Researcher: The target is a putative transcriptional regulator of the AsnC family.

Target sequence: MAADGLDEIDYGILHLLQQNARATTPVDMAEQLPVTDTTIRNRIERLEDDGIIEGYVPIIDYEKAGFPIRLQFSCTAATEDRQEVAERALELPQIVKVDEMLSARENIQALAVANNTEEVNEITSRLDDLPLTIERERLLRKTRGRPFDSFAGDVVEEHRPGDRQE

Starting binder: SNKHSNYTPEEKLENLKEQLQELEELAGEYPVDLIKSMMLQAAKRFSRQVKKKATLILEQDGDSLKVLEIIIEDQ

In silico complex, binder last:
């Protein structure tokens, strides 16, 4: 969750960017928010500078990109080593995400993408060389997701053009 | 090794059985060599962690794969 210093306009900007940051301009946002595009540009810059917006990346269907195998590894590392081990795991080829859990067991979750069985064996071996124990690996069939839907309050017109308040 | 795990050997065996059953259910949807490789890797990790020999008896019928038996032996 973002810091308590954000206002309705900031949350409205986050909401609209999460729908399609590549295609949504400040001019487009000004059609749905009660501020100018200049204000929106300044707010976006501040959100980026403050680290609230950490970056922009495409969401990729890895199967269509040629990597049909997706593996979730559940691993345990000693609590004092967990952060360092997780960082090393993320550096491995084909690891695309690592989650650290507040737990003594299965406190590192790593997601890998692979093309074939040989790549699966390779990334499993590389992960197993780290000071962790692989407790379980699971094949992922499909991931479904969407952005957090509750940033916007009354300030965003819920995608209904023409209802701008003054 | 310098591995760390808080699971008991009994819990590790139950985890292995669950993993093998899940992989068995996925046979036919994924290449059989992938499923076999994952089954063998799971058994091998179990063997290292509990310091016992684990042998899998598998039956393959086309693209389907079944675990018939898990044999656990000292050394």
């Amino acid at each position: 969750m973002a810091a308590d210093g954000l206002d309705e306009i900031d949350y409205g900007i986050l909401h609209l960017l999460q729908q399609n940051a590549r295609a949504t301009t400040p001019v487009d946002m000004a059609e749905q928010l009660p501020v100018t595009d200049t204000t929106i540009r300044n707010r976006i810059e501040r959100l980026e500078d403050d680290g609230i917006i950490e970056g922009y990346v495409p969401i990729i269907d890895y199967e269509k990109a040629g990597f049909p195998i997706r593996l979730q590894f559940s691993c345990t590392a000693a609590t004092e080593d967990r952060q360092e081990v997780a960082e090393r795991a993320l550096e491995l080829p084909q690891i695309v995400k690592v989650d650290e859990m507040l737990s003594a067991r299965e406190n590192i979750q790593a997601l890998a993408v692979a093309n074939n069985t040989e790549e699966v064996n390779e990334i499993t071996s590389r992960l197993d060389d780290l000071p962790l124990t692989i407790e379980r690996e699971r094949l992922l069939r499909k991931t479904r997701g969407r952005p957090f839907d509750s940033f916007a309050g009354d300030v965003v017109e819920e995608h209904r053009p023409g209802d701008r308040q003054e | 090794s310098n591995k760390h795990s808080n699971y008991t050997p009994e819990e590790k065996l139950e985890n292995l059985k669950e993993q093998l059953q899940e992989l068995e259910e996925l046979a036919g949807e994924y290449p059989v060599d992938l499923i076999k490789s994952m089954m063998l890797q799971a058994a091998k990790r179990f063997s290292r962690q509990v310091k016992k020999k684990a042998t899998l008896i598998l039956e393959q019928d086309g693209d389907s794969l079944k675990v018939l038996e898990i044999i656990i032996e000292d050394q």

All structures and binding outcomes here are computed, not measured.

What comes of changing the binder's H to L at position 4 and Q to E at 49?

Modeller: H4's backbone hydrogen-bonds to target T133, while Q49 grazes target T133 and I134. The pair is predicted to be neutral, so the starting design remains the current lead. L4 keeps the bond and meets target A78, perhaps offsetting repulsion between E49 and target E135.

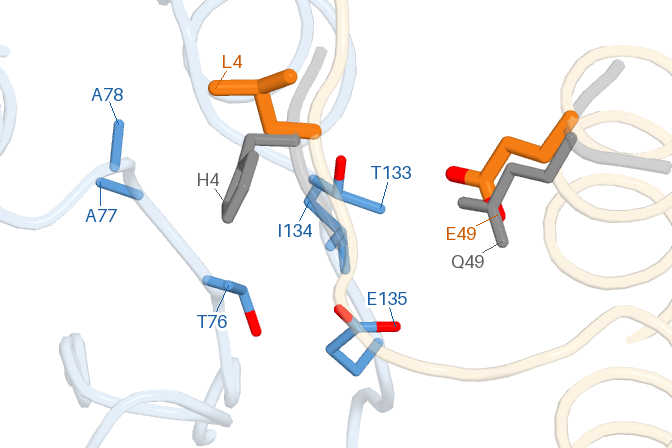
H to L at 4 and Q to E at 49 near target A78, T133 and E135, with old side chains gray, new ones orange and target residues blue. In every panel, a dashed line is a polar contact in that particular model; a bond that most other predictions lack is treated as absent in the text.

Researcher: And Y to V at position 7 with E to M at 22?

Modeller: Loop residue Y7 rests against target R105, E106 and E135, and E22 in helix 1 forms salt bridges with target R136 and R138. This is a predicted loss. Neither replacement holds a contact and the binder shifts, suggesting lost anchoring.

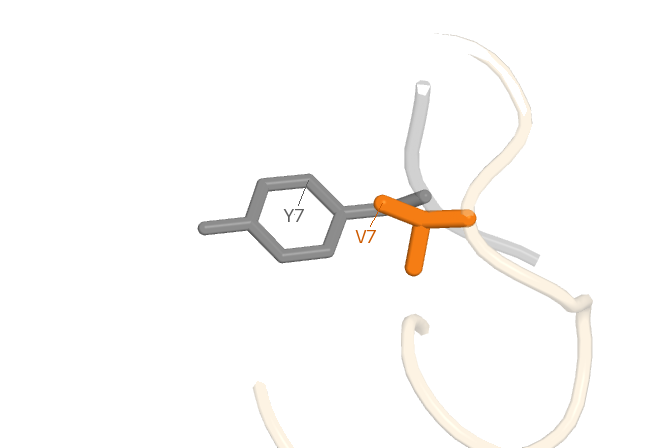
Y to V at 7, with the old binder overlaid on the new pose.

Researcher: What about E to A at position 22 and R to S at 45?

Modeller: E22 pairs with those arginines; R45 in helix 2 lies against target I134 and bridges to target E137. The variant is predicted to be deleterious. A22 loses contact and S45 only brushes I134, so missing charge pairs are the likely cause.

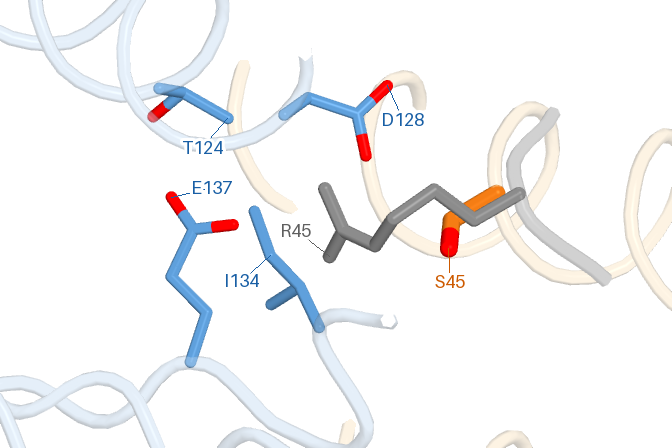
R to S at 45, beside target I134 and E137.

Researcher: N to Q at position 2, K to Y at 3 and R to A at 45?

Modeller: N2 has no stable partner, K3 binds target D128 and nearby backbone, and R45 holds target I134 and E137. Together they give a predicted loss. Only Y3 finds a partner, target P131, which probably cannot replace the salt bridges.

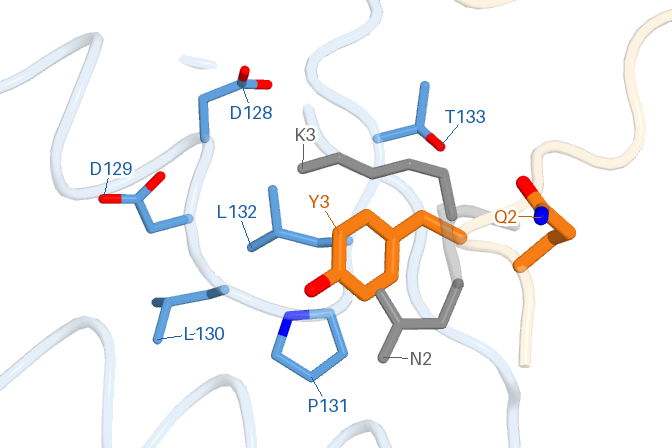
K to Y at 3 and N to Q at 2, with target D128 and P131.

Researcher: How does M to Q at position 38 fare alone?

Modeller: M38, in helix 2, nestles against target L71, E137 and L139. The change is predicted to be deleterious. Q38 retains only L139, and binder D33 and L34 lose target T117. Glutamine seems to surrender packing without earning polar bonds.

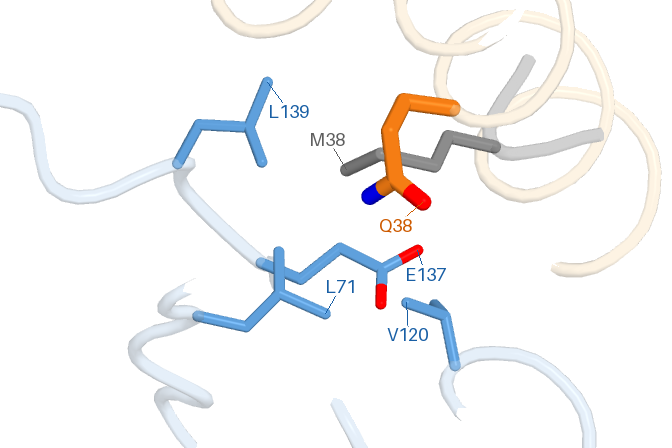
M to Q at 38, among target L71, E137 and L139.

Researcher: And S to N at position 1?

Modeller: S1 makes no lasting target contact. The prediction is neutral, leaving the current lead unchanged. N1 is similarly unengaged, which probably explains it.

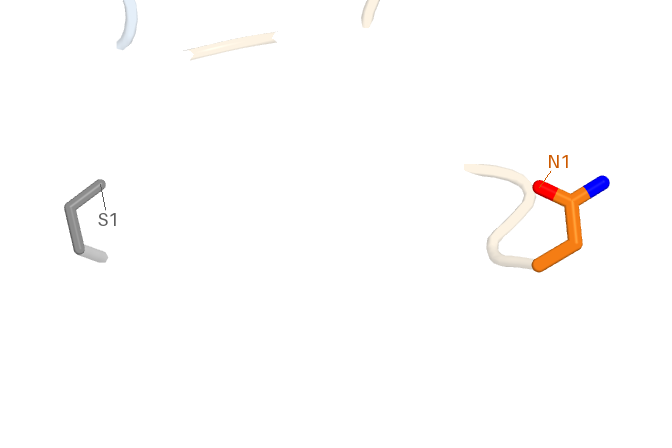
S to N at 1, with the old binder superimposed on the new pose.

Researcher: What about N to D at position 6?

Modeller: Loop residue N6 touches target R105 and hydrogen-bonds to target A104's backbone. The change is predicted to be neutral and is not kept. D6 loses the A104 bond but stays against R105, suggesting that bond is dispensable.

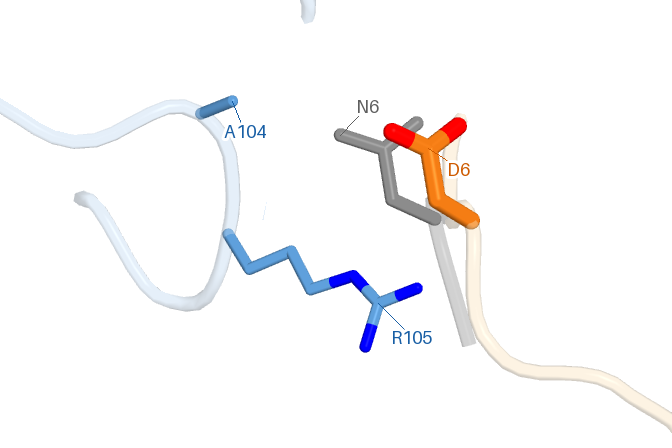
N to D at 6, beside target A104 and R105.

Researcher: Suppose N to D at position 6 comes with H to Y at 4?

Modeller: N6 has those same contacts, and H4 its backbone bond to target T133. This is a predicted gain and becomes the current lead. Y4 lies against target P131 and L132, while D6 now forms a salt bridge with target R105. Since D6 alone is neutral, the aromatic packing plausibly matters, though the changes may cooperate.

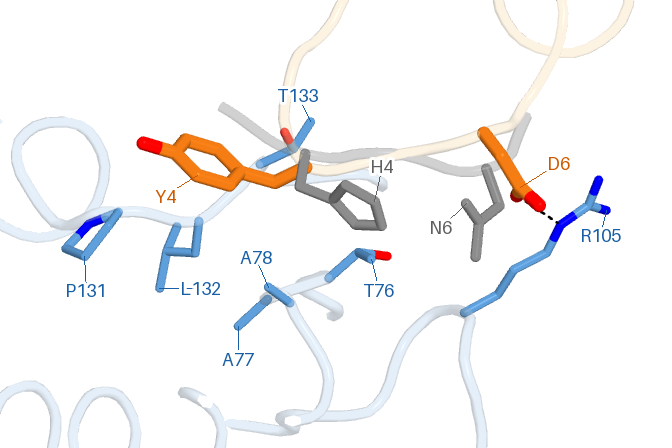
H to Y at 4 and N to D at 6, with target R105, P131 and L132.

Researcher: From there, D to L at position 33 and S to H at 37?

Modeller: These helix 2 residues hydrogen-bond to target T117 and N121, respectively. The predicted loss is large. The binder cannot be placed reliably, so no new contacts are available to explain it.

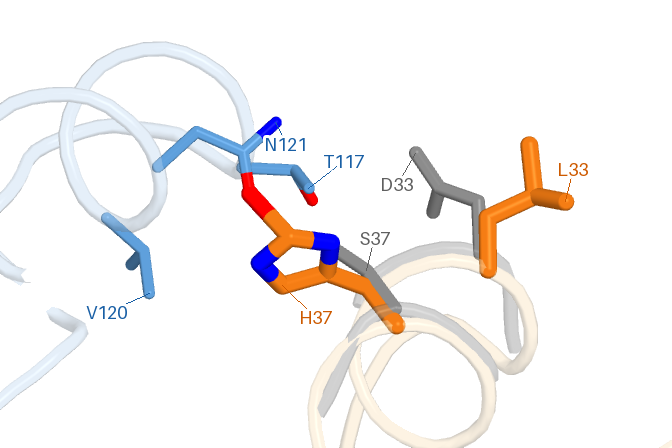
D to L at 33 and S to H at 37, near target T117 and N121.

Researcher: What does R to K at position 45 do?

Modeller: R45 combines packing against target I134 with a salt bridge to target E137. Lysine is predicted to be strongly deleterious. The bound arrangement is uncertain, but charge alone appears insufficient; arginine's reach and broad hydrogen-bonding group may matter.

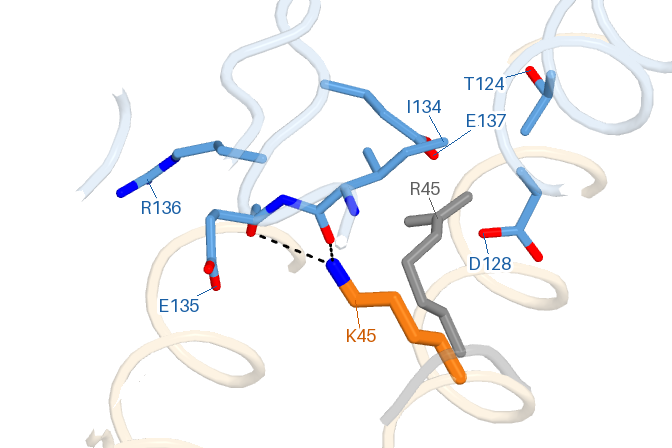
R to K at 45, with target I134 and E137.

Researcher: N to F at position 2 with E to Q at 22?

Modeller: N2 skims target T133, and E22 pairs with target R136 and R138. The result is a large predicted loss. F2 has no lasting contact, Q22 hardly reaches R138, and binder Y4 and S5 lose their packing. Removing the charge may contribute, but neither change is isolated.

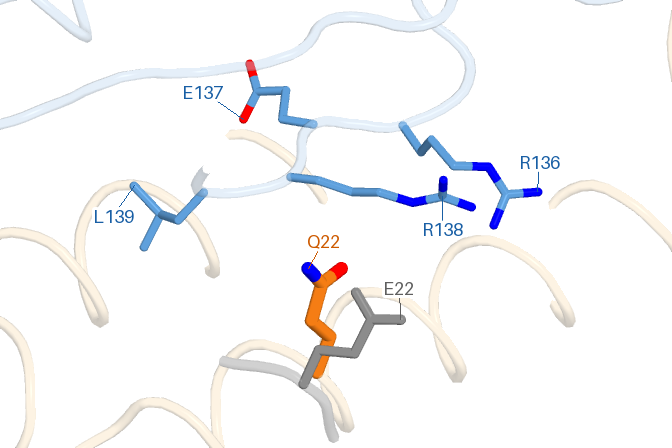
E to Q at 22, near target R136 and R138.

Researcher: And Y to E at position 7 with Q to K at 19?

Modeller: Y7 sits against target R105, E106 and E135; Q19 in helix 1 contacts target R136 and E135's backbone. A large loss is predicted. K19 bonds to target E137's backbone, but E7 disengages and binder Y4 and S5 lose their packing. An acid may be poorly suited beside the target's glutamates.

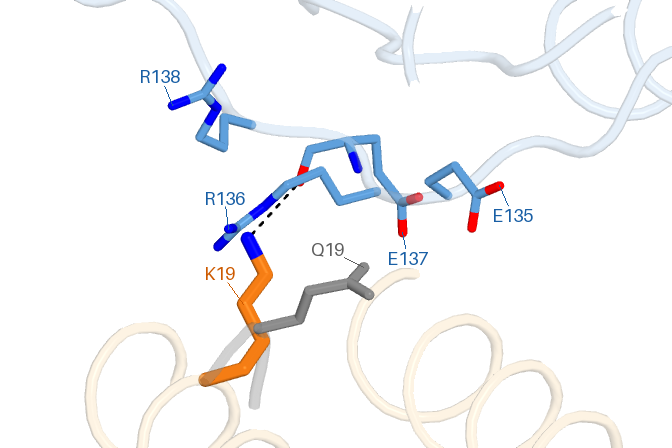
Q to K at 19, alongside target E135 to R138.

Researcher: S to N at position 1, Y to F at 30 and S to N at 37?

Modeller: S1 is free, loop residue Y30 leans on target L139, and S37 bonds to target N121. The combination is predicted to be beneficial and becomes the current lead. N1's backbone bonds to target T133, F30 keeps L139, and N37 keeps N121 while adding target T117. Extending existing contacts may help, though no single change can be credited.

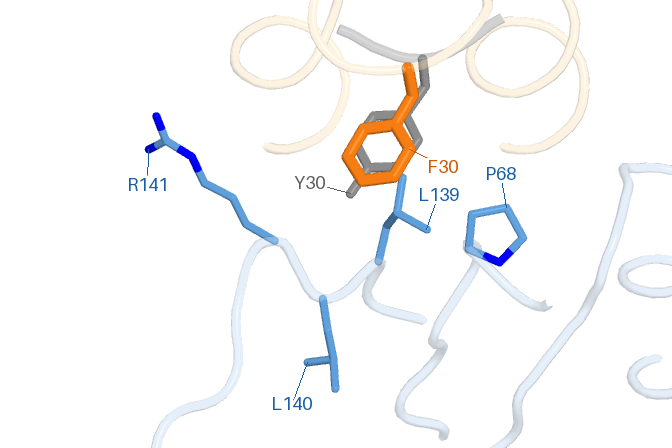
Y to F at 30, near target L139 and R141.

Researcher: What about M to R at position 38?

Modeller: M38 fits against target L71, E137 and L139. Arginine brings a predicted gain and is carried forward. R38 lies against target V120, hydrogen-bonds to target N121 and T124, and forms a salt bridge with E137. Unlike glutamine, it apparently has the length and charge to exploit these polar neighbours.

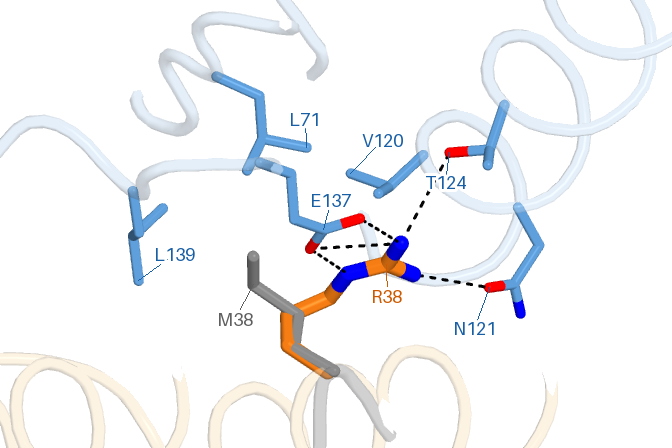
M to R at 38, among target V120, N121, T124 and E137.

Researcher: Y to V at position 4 and E to W at 22?

Modeller: Y4 covers target P131 and L132, while E22 now bridges only to target R138. This variant is predicted to be deleterious. V4 meets target A78 instead, and W22 rests against R138 without pairing charges. Either exchange could be responsible.

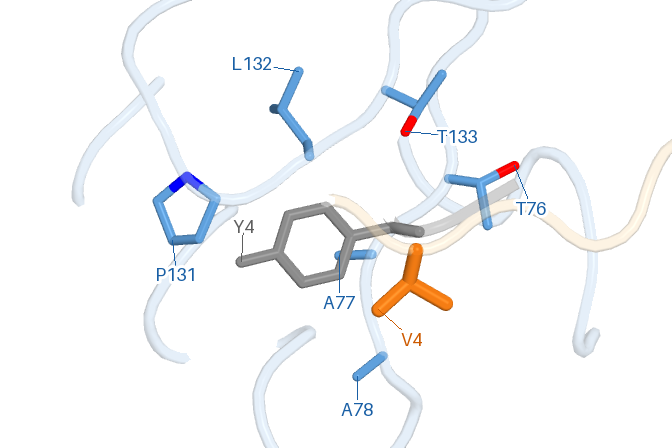
Y to V at 4, with target A78, P131 and L132.

Researcher: And I to L at position 35 with R to V at 45?

Modeller: I35 in helix 2 grazes target L139, and R45 engages target I134 and E137. The outcome is a predicted loss. L35 remains peripheral, while V45 loses the salt bridge and most of the packing, making it the likelier cause.

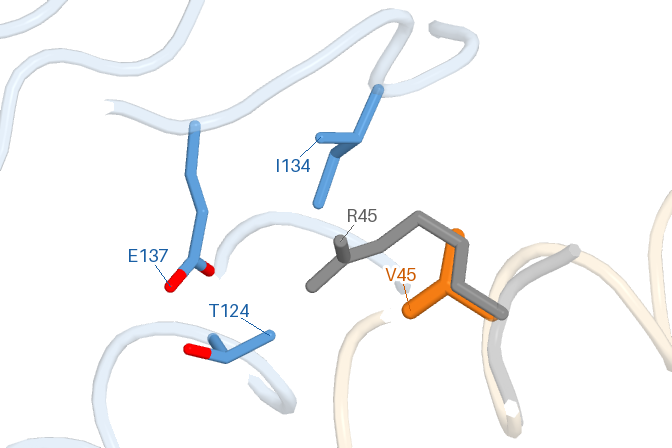
R to V at 45, beside target I134 and E137.

Researcher: Which design comes out best overall?

Modeller: The current lead, carrying N1, Y4, D6, F30, N37 and R38. It shows a large predicted gain over the start, with a confidently modelled interface.

Final binder: NNKYSDYTPEEKLENLKEQLQELEELAGEFPVDLIKNRMLQAAKRFSRQVKKKATLILEQDGDSLKVLEIIIEDQ

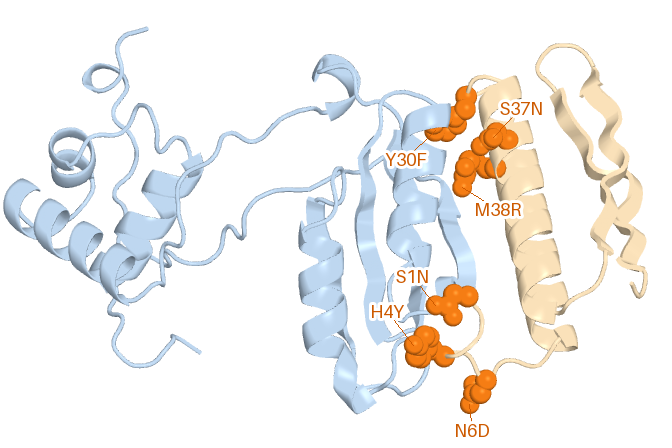
The final complex, with the target pale blue, the binder pale orange and changed side chains as orange spheres.

Researcher: What does this target want from a binder?

Modeller: The predictions favor matching the alternating charges along the target's strand: binder K12 with target E135, binder E18 and E22 with target R136 and R138, and binder R38 and R45 with target E137. The arginines have the clearest support, because single changes isolate both positions.

They also favor aromatic packing from the binder's opening loop, with Y4 against target P131 and L132 and Y7 against target R105 and E106, alongside an acid at 6. Hydrophobic binder residues L23, L26 and F30 cover target L139, and binder L34 meets target I69.

They argue against replacing binder R45, even with lysine, and against glutamine at 38. Removing the charge at 22 or the ring at 7, or putting leucine and histidine in place of the small polar residues at 33 and 37, also looks unfavorable, though that evidence comes from combined changes.